The target is the bacterial addiction module toxin RelE.

Target sequence: MKYEIITTNAFKKGLKTAKKRGKDLQKLTGIVETLAQDKQLSAKHKDHALTGNYANTRECHIEPDWLLIYERIEDQLVLILLNTGSHSDLF

Starting nanobody sequence: DVQLVESGGGLVQAGGSLRLSCAASGFNFSRYIMYWGRQAPGKGREWVSDITPLARYIYYASSVKGRFTISRDNAKNTLYLQMNNLKPEDTALYYCVKDAGWRRPEDEVWGQGTQVTVSS

The two are predicted to dock like this:
Amino acid sequence: MKYEIITTNAFKKGLKTAKKRGKDLQKLTGIVETLAQDKQLSAKHKDHALTGNYANTRECHIEPDWLLIYERIEDQLVLILLNTGSHSDLF
Amino acid sequence: DVQLVESGGGLVQAGGSLRLSCAASGFNFSRYIMYWGRQAPGKGREWVSDITPLARYIYYASSVKGRFTISRDNAKNTLYLQMNNLKPEDTALYYCVKDAGWRRPEDEVWGQGTQVTVSS
């Protein structure tokens, strides 16, 4: 992996919620590994930068209403998983 | 290898302040999420606050938000917790924690802790 992956407490809580909802965690794992290898996500994941107060973060869709919020720190080679959940959970 | 040494605990009256420090060594401190945990007598471990490598994102447990401030000094490999307006329910053993990497839970490391006791 090009990037070391780290997770926040908010992400860990969101992951537990997704698991309780019966979400396929392998979809999340596949996306995270793609990002950690510095590879492009397919267009269906709608990967894009967030604006405003979150200018250093990106959002992608694991499913249409299951989001991953993340940041890459290029000079540290770190991928931070900041949060995950539905639009209602996160916004 | 990884060492986390907490200091700054003590006995303080309610409404008082303490500043905790954690000296870190044996890993690249600036690359990791660091957090403070605590354990009150007879209770489980509780997450208190975490801070990202560049201090860009900081999160607090609702019970301490507005009273506690986490910070880090990456040049000194040191994590801090400023605790203001302390309450008896803040009495606990406070731990500095290096968070685990993705799917590597064995990489999580806890310090020995520093005792904070708040009298009323």
């Amino acid at each position: 992996m090009k990037y070391e992956i780290i997770t926040t407490n908010a992400f860990k809580k969101g992951l537990k919620t997704a698991k309780k909802r019966g979400k396929d965690l392998q979809k999340l794992t596949g996306i995270v590994e793609t990002l950690a290898q510095d590879k492009q996500l397919s267009a269906k994941h709608k990967d894009h930068a967030l604006t405003g107060n979150y200018a250093n973060t990106r959002e992608c869709h694991i499913e249409p209403d299951w989001l991953l919020i993340y940041e890459r720190i290029e000079d540290q080679l770190v991928l931070i998983l900041l949060n995950t959940g539905s639009h209602s959970d996160l916004f | 290898d990884v060492q986390l040494v907490e200091s700054g605990g003590g006995l303080v009256q309610a409404g008082g302040s303490l500043r905790l420090s954690c000296a870190a060594s044996g890993f690249n401190f600036s690359r990791y999420i660091m957090y403070w945990g605590r354990q009150a007598p007879g209770k489980g471990r509780e997450w208190v606050s975490d801070i990202t490598p560049l201090a860009r994102y900081i999160y607090y447990a609702s019970s301490v938000k507005g009273r506690f401030t986490i910070s880090r000094d990456n040049a000194k490999n040191t994590l801090y917790l400023q605790m203001n307006n302390l309450k008896p329910e803040d009495t606990a053993l406070y731990y500095c924690v290096k968070d685990a990497g993705w799917r590597r839970p064995e990489d999580e490391v806890w310090g020995q802790g520093t005792q904070v006791t708040v009298s009323s």

All structures and binding effects described here are predicted by computation, not measured.

## Variant 1

Binder R56 touches target N56 and forms a salt bridge with target E71. What does R to P at position 56 do?

Prediction: The variant binds far worse than the starting design, which remains the reference. No reliable pose emerges. Proline removes the charge and may distort CDR2.

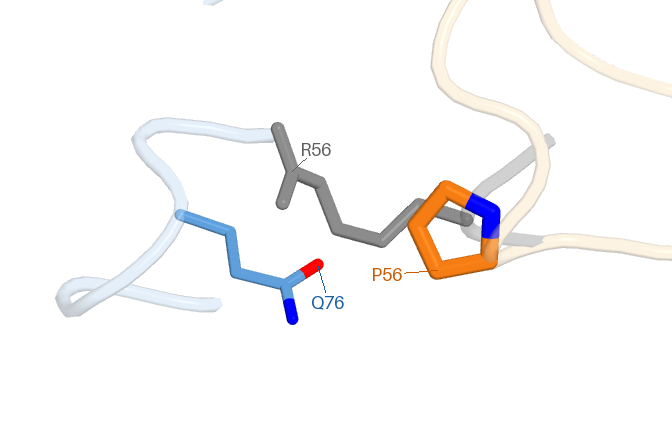
R to P at position 56 (old side chain gray, new orange) with target Q76 (blue), the old binder overlaid on the new pose. Dashes in these pictures mark polar contacts in a single prediction; the text counts only contacts that most of the models share.

## Variant 2

Binder I33, in CDR1, rests against target I6, T7 and T8. What follows from I to Y at position 33?

Prediction: Much worse binding is expected, and the binder cannot be placed with confidence. The ring is probably too bulky here.

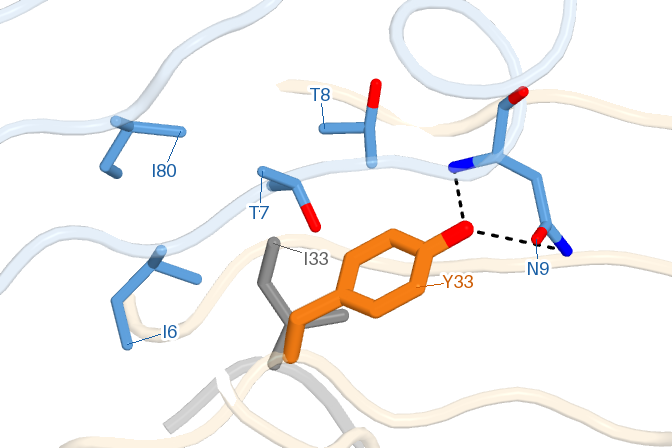
I to Y at position 33, with target I6, T7 and T8.

## Variant 3

Binder I33 contacts target I6 to T8, while binder Y57, in CDR2, meets target L82. How does I to L at position 33 fare with Y to W at position 57?

Prediction: The pair is predicted to bind better and becomes the reference. L33 keeps only target T8, while W57 reaches target Y54, T57 and L82. The larger ring probably buries more surface, though this variant cannot separate the mutations.

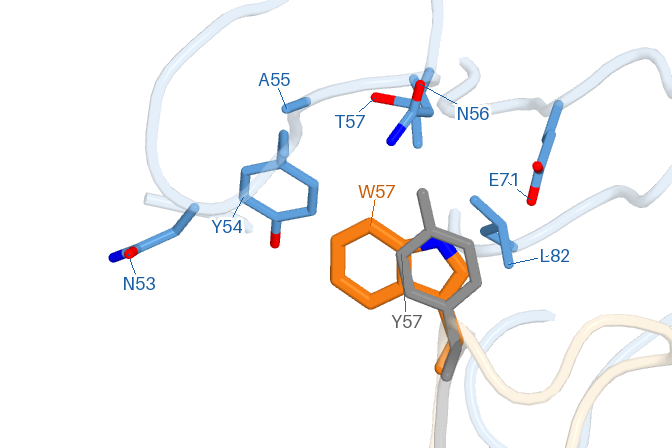
Y to W at position 57, with target Y54, T57 and L82.

## Variant 4

Binder R31 hydrogen-bonds to the target backbone at Q76 and L77, as binder D50 does at N9. What about R to W at position 31 with D to N at position 50?

Prediction: Modelled binding is far worse, with no dependable pose. Either mutation could disturb those backbone bonds.

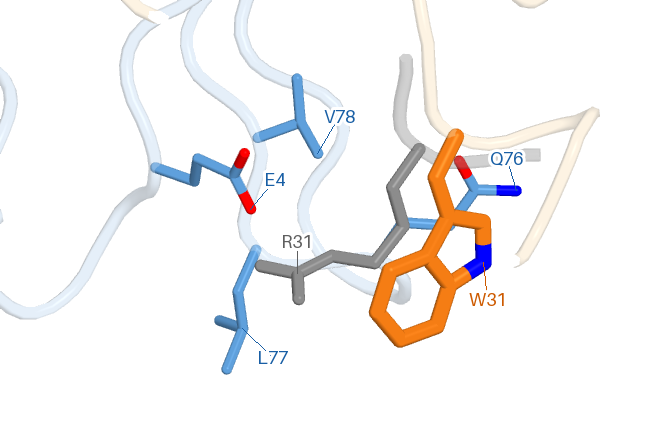
R to W at position 31, with target Q76, L77 and V78.

## Variant 5

Binder L54 touches target I73, and binder D99, in CDR3, pairs with target K12. What comes of L to R at position 54 with D to E at position 99?

Prediction: This variant is predicted to bind better, and both mutations join the reference. R54 keeps target I73 and adds a salt bridge to target D75. E99 keeps target K12, touches target I6 and hydrogen-bonds to target T7. Either the new charge pair or glutamate's longer reach may help.

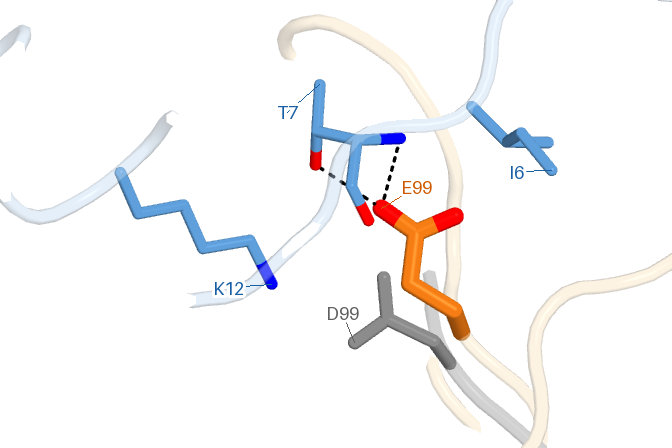
D to E at position 99, with target I6, T7 and K12.

## Variant 6

Binder R56 pairs with target E71 and now bonds to the target backbone at N53 and A55. Binder R103 pairs with target E33. What happens with R to Q at position 56 and R to T at position 103?

Prediction: Computed binding is much worse, and the pose is uncertain. Neutral side chains cannot form either salt bridge, a plausible cause.

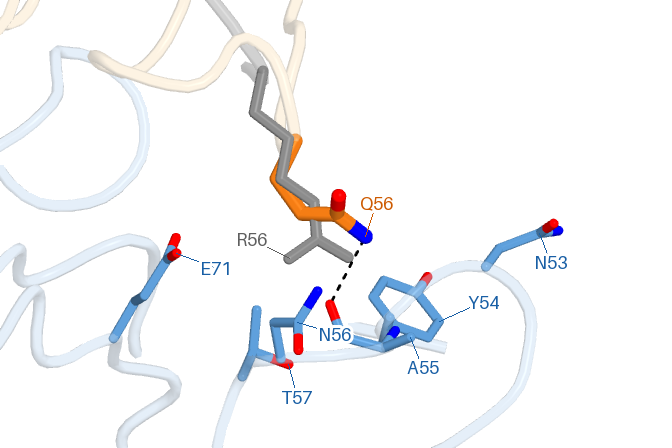
R to Q at position 56, with target N53, A55 and E71.

## Variant 7

Binder W57 contacts target Y54, T57, E71 and L82, and binder E99 contacts target I6, T7 and K12. How does W to Y at position 57 fare with E to L at position 99?

Prediction: The pair is expected to bind far worse and yields no trustworthy pose. The smaller ring and the lost charge opposite target K12 may both contribute.

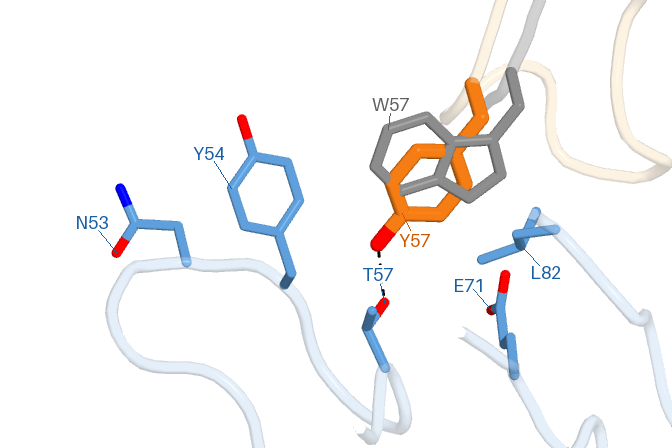
W to Y at position 57, with target Y54, T57 and L82.

## Variant 8

Binder L33 touches target T8, while binder W57 covers target Y54, T57 and L82. What results from L to V at position 33 with W to Y at position 57?

Prediction: Binding is modelled as far worse. V33 meets target I6 instead of T8. Y57 loses target Y54 and the hydrogen bond to target E71, suggesting that it fills the site less well.

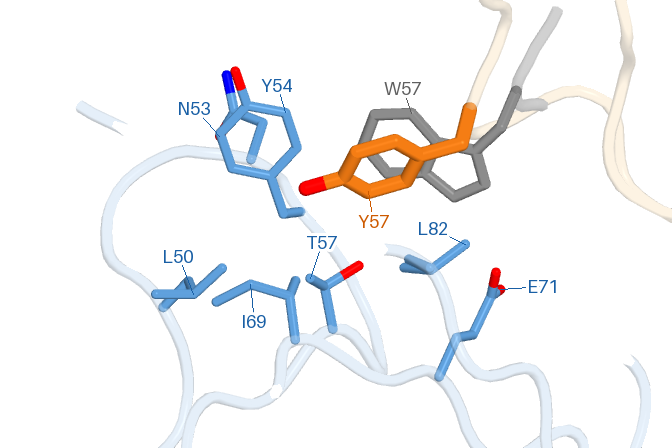
W to Y at position 57, with target Y54, T57, E71 and L82.

## Variant 9

Binder W57 lies against target Y54, T57 and L82 and hydrogen-bonds to target E71. What does W to Y at position 57 do alone?

Prediction: This mutation suffices to make predicted binding far worse. Y57 keeps target L82 and hydrogen-bonds to target T57, but loses target Y54 and E71. Tryptophan's broader ring appears to span this patch better.

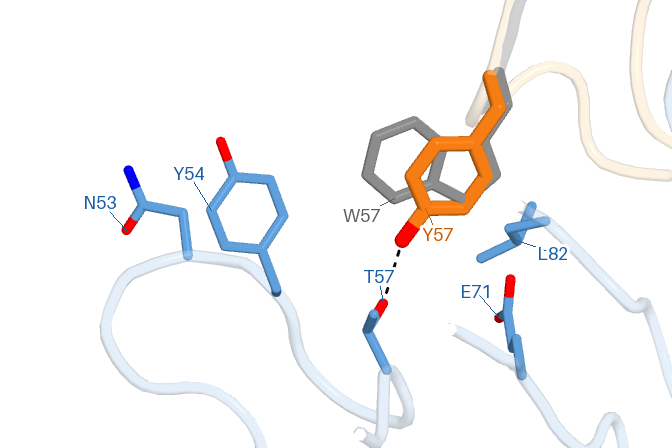
W to Y at position 57, with target Y54, T57, E71 and L82.

## Variant 10

Binder W57 covers the patch around target Y54. Binder W102, in CDR3, nestles among target I5, F11, L28, T29, V32 and L81. What about W to Y at position 57 with W to S at position 102?

Prediction: Far worse binding is expected, with no settled pose. The mutation at 57 is costly alone, and serine probably leaves the hydrophobic pocket empty.

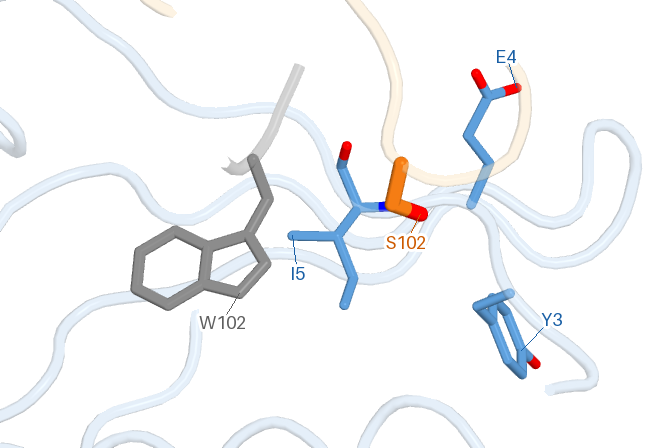
W to S at position 102, with target Y3, E4 and I5, the old binder overlaid on the new pose.

## Variant 11

Binder R54 contacts target I73 and D75, and binder W102 fills the pocket beside target I5. What follows from R to Y at position 54 with W to V at position 102?

Prediction: The variant is predicted to bind much worse. Binder Y54 trades the salt bridge for hydrogen bonds to target D75 and Q76. V102 keeps a backbone bond and contact with target I5 but misses the remaining pocket, so size probably matters here.

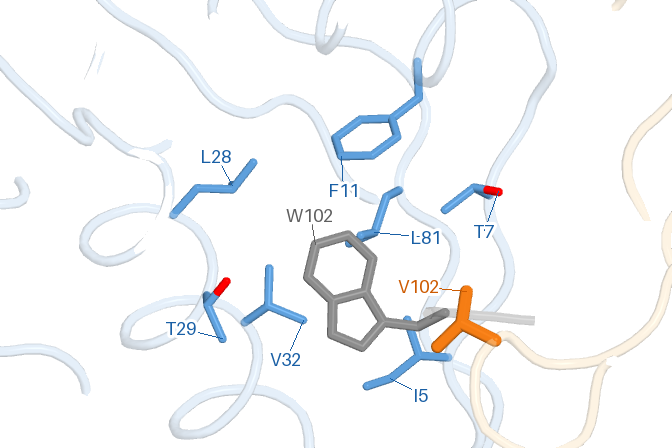
W to V at position 102, with target I5, F11, V32 and L81.

## Variant 12

Binder P53 sits against target I6, I73 and I80, and binder W102 occupies its hydrophobic pocket. How does P to W at position 53 fare with W to Y at position 102?

Prediction: Computed binding is far worse, with no reliable placement. Crowding at 53 or poorer filling at 102 could be responsible.

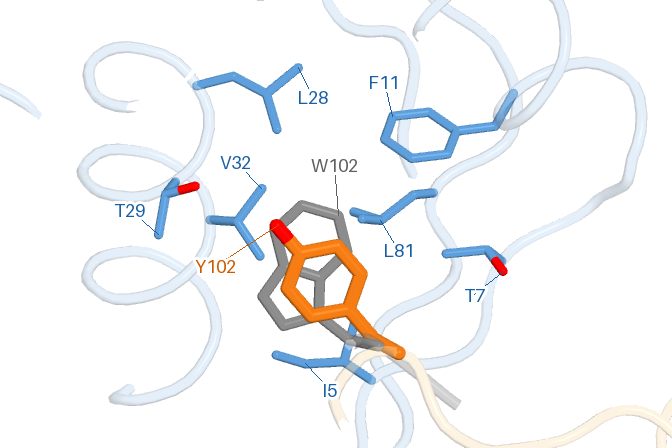
W to Y at position 102, with target I5, F11, V32 and L81.

## Variant 13

Binder D50 bonds to the backbone of target N9, and binder R56 engages target N53, A55 and E71. What comes of D to H at position 50 with R to L at position 56?

Prediction: The pair is expected to bind far worse, and its pose is unresolved. Leucine cannot replace arginine's polar bonds, which likely contributes.

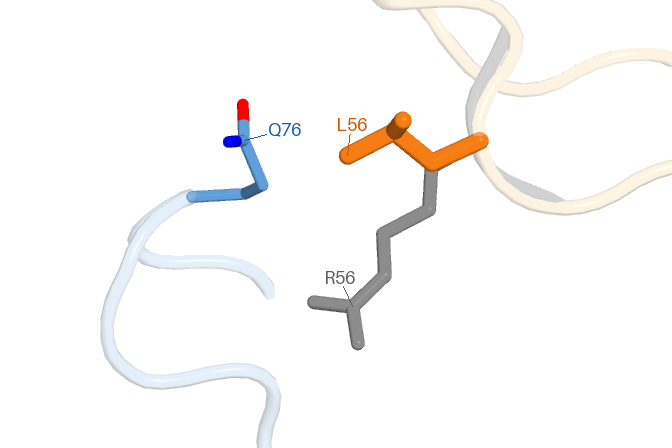
R to L at position 56, with target Q76, the old binder overlaid on the new pose.

## Variant 14

Binder D50 and Y59 contact target N9 and T8, respectively. What happens with D to P at position 50 and Y to Q at position 59?

Prediction: Modelled binding is much worse, without a credible pose. Proline may disrupt the binder's strand, while glutamine gives up an aromatic surface.

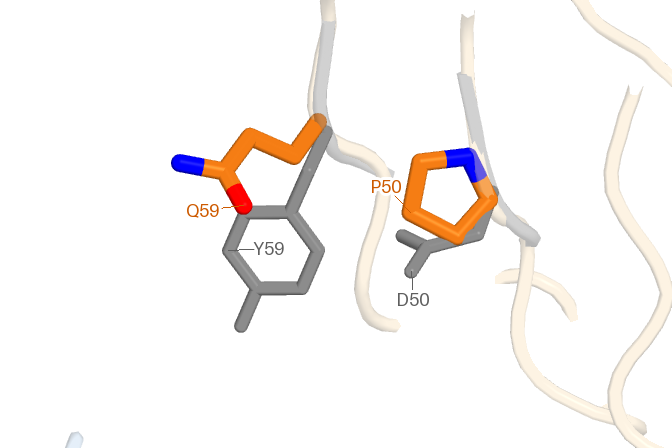
D to P at position 50 and Y to Q at position 59, the old binder overlaid on the new pose, with no target residue near enough to draw.

## Variant 15

Binder P53 touches target I6, I73 and I80, and binder R56 pairs with target E71. What about P to V at position 53 with R to E at position 56?

Prediction: Far worse binding is predicted, and no clear pose forms. Repulsion between binder E56 and target E71 is one likely factor.

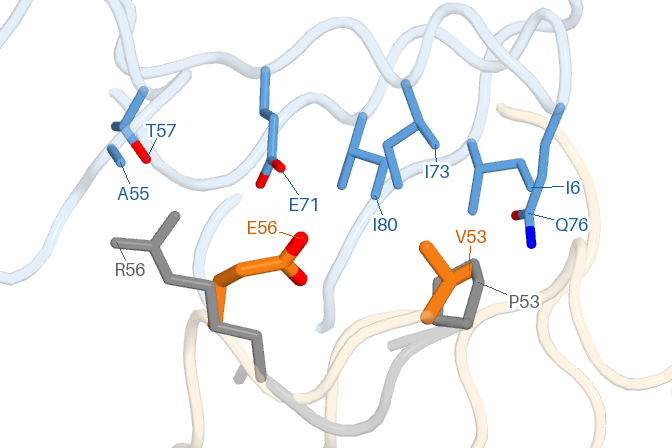
P to V at position 53 and R to E at position 56, with target I6, E71, I73 and I80.

## Variant 16

Binder G101, in CDR3, only grazes target I5 and I6. What does G to F at position 101 do?

Prediction: The variant is predicted to bind far better and becomes the reference. F101 lies against target E4, I6 and V78, probably covering surface that glycine leaves open. Binder R104 gains a salt bridge to target E4, although binder E99 loses its hydrogen bonds to target T7.

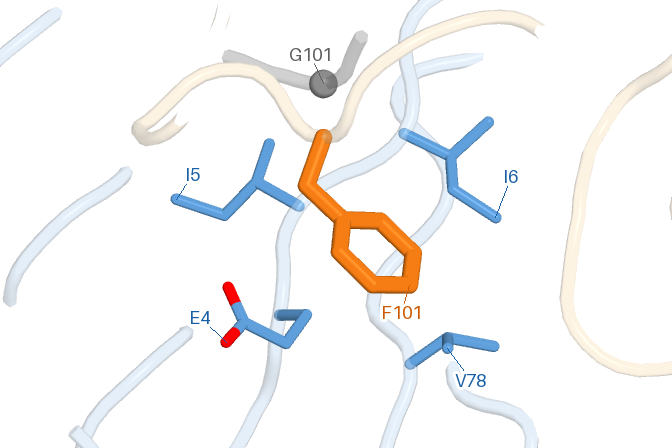
G to F at position 101, with target E4, I5, I6 and V78.

## Variant 17

Binder R31 bonds to the target backbone at Q76 and L77, and binder F101 covers target E4, I6 and V78. What results from R to F at position 31 with F to Y at position 101?

Prediction: Expected binding is about the same, so the reference stays. F31 touches only target Q76, and Y101 keeps target E4 and I6. The contacts do not explain why the lost bonds cost so little.

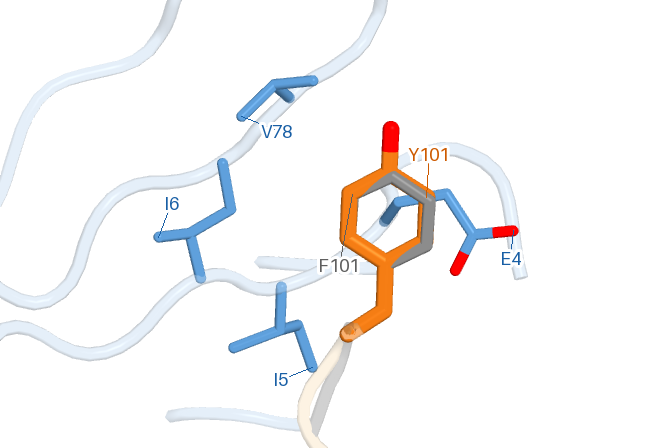
F to Y at position 101, with target E4, I6 and V78.

## Variant 18

Binder L33 touches target I6 and T8, and binder W57 contacts target Y54, T57, E71 and L82. How does L to I at position 33 fare with W to Y at position 57?

Prediction: The pair is predicted to bind worse. I33 keeps only target I6. Y57 touches target L82 and hydrogen-bonds to target T57 and E71, but again misses target Y54, suggesting that polar bonds cannot replace the broader ring.

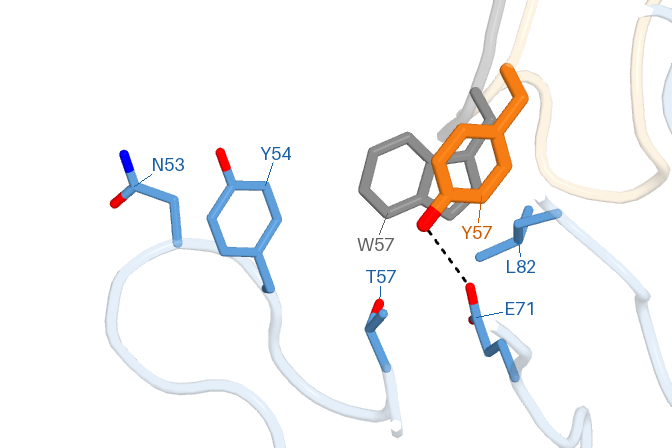
W to Y at position 57, with target Y54, T57, E71 and L82.

## What RelE wants from a binder

Variant 16 is the best design and is predicted to bind far better than the start. It carries the new residues L33, R54, W57, E99 and F101.

Final sequence: DVQLVESGGGLVQAGGSLRLSCAASGFNFSRYLMYWGRQAPGKGREWVSDITPRARWIYYASSVKGRFTISRDNAKNTLYLQMNNLKPEDTALYYCVKEAFWRRPEDEVWGQGTQVTVSS

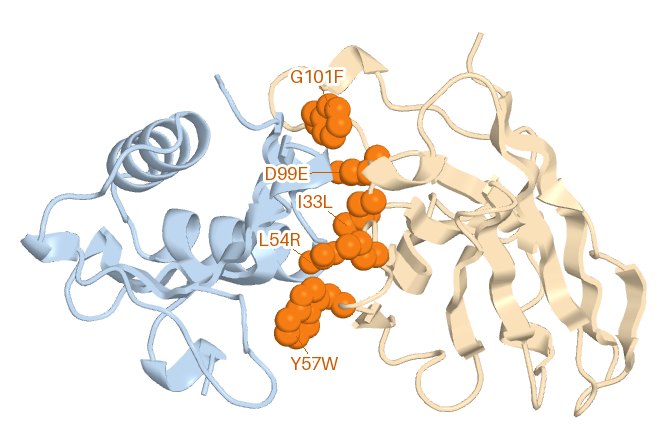
The final complex, with the target pale blue, the binder pale orange and side chains that differ from the start as orange spheres.

The predictions favor large aromatic side chains on the binder: W57 across target Y54, T57 and L82, F101 over target I6 and V78, and W102 against target I5, V32 and L81. Single mutations support the first two, while the case for W102 rests on paired mutations.

Around these, they favor binder R56 opposite target E71, an acid at 99 opposite target K12, and a medium aliphatic residue at 33. Binder D50, P53, R54 and Y59 seem worth keeping, though none is tested alone. They disfavor tyrosine at 33 or 57, smaller residues at 102, and removing or reversing the charge at 56.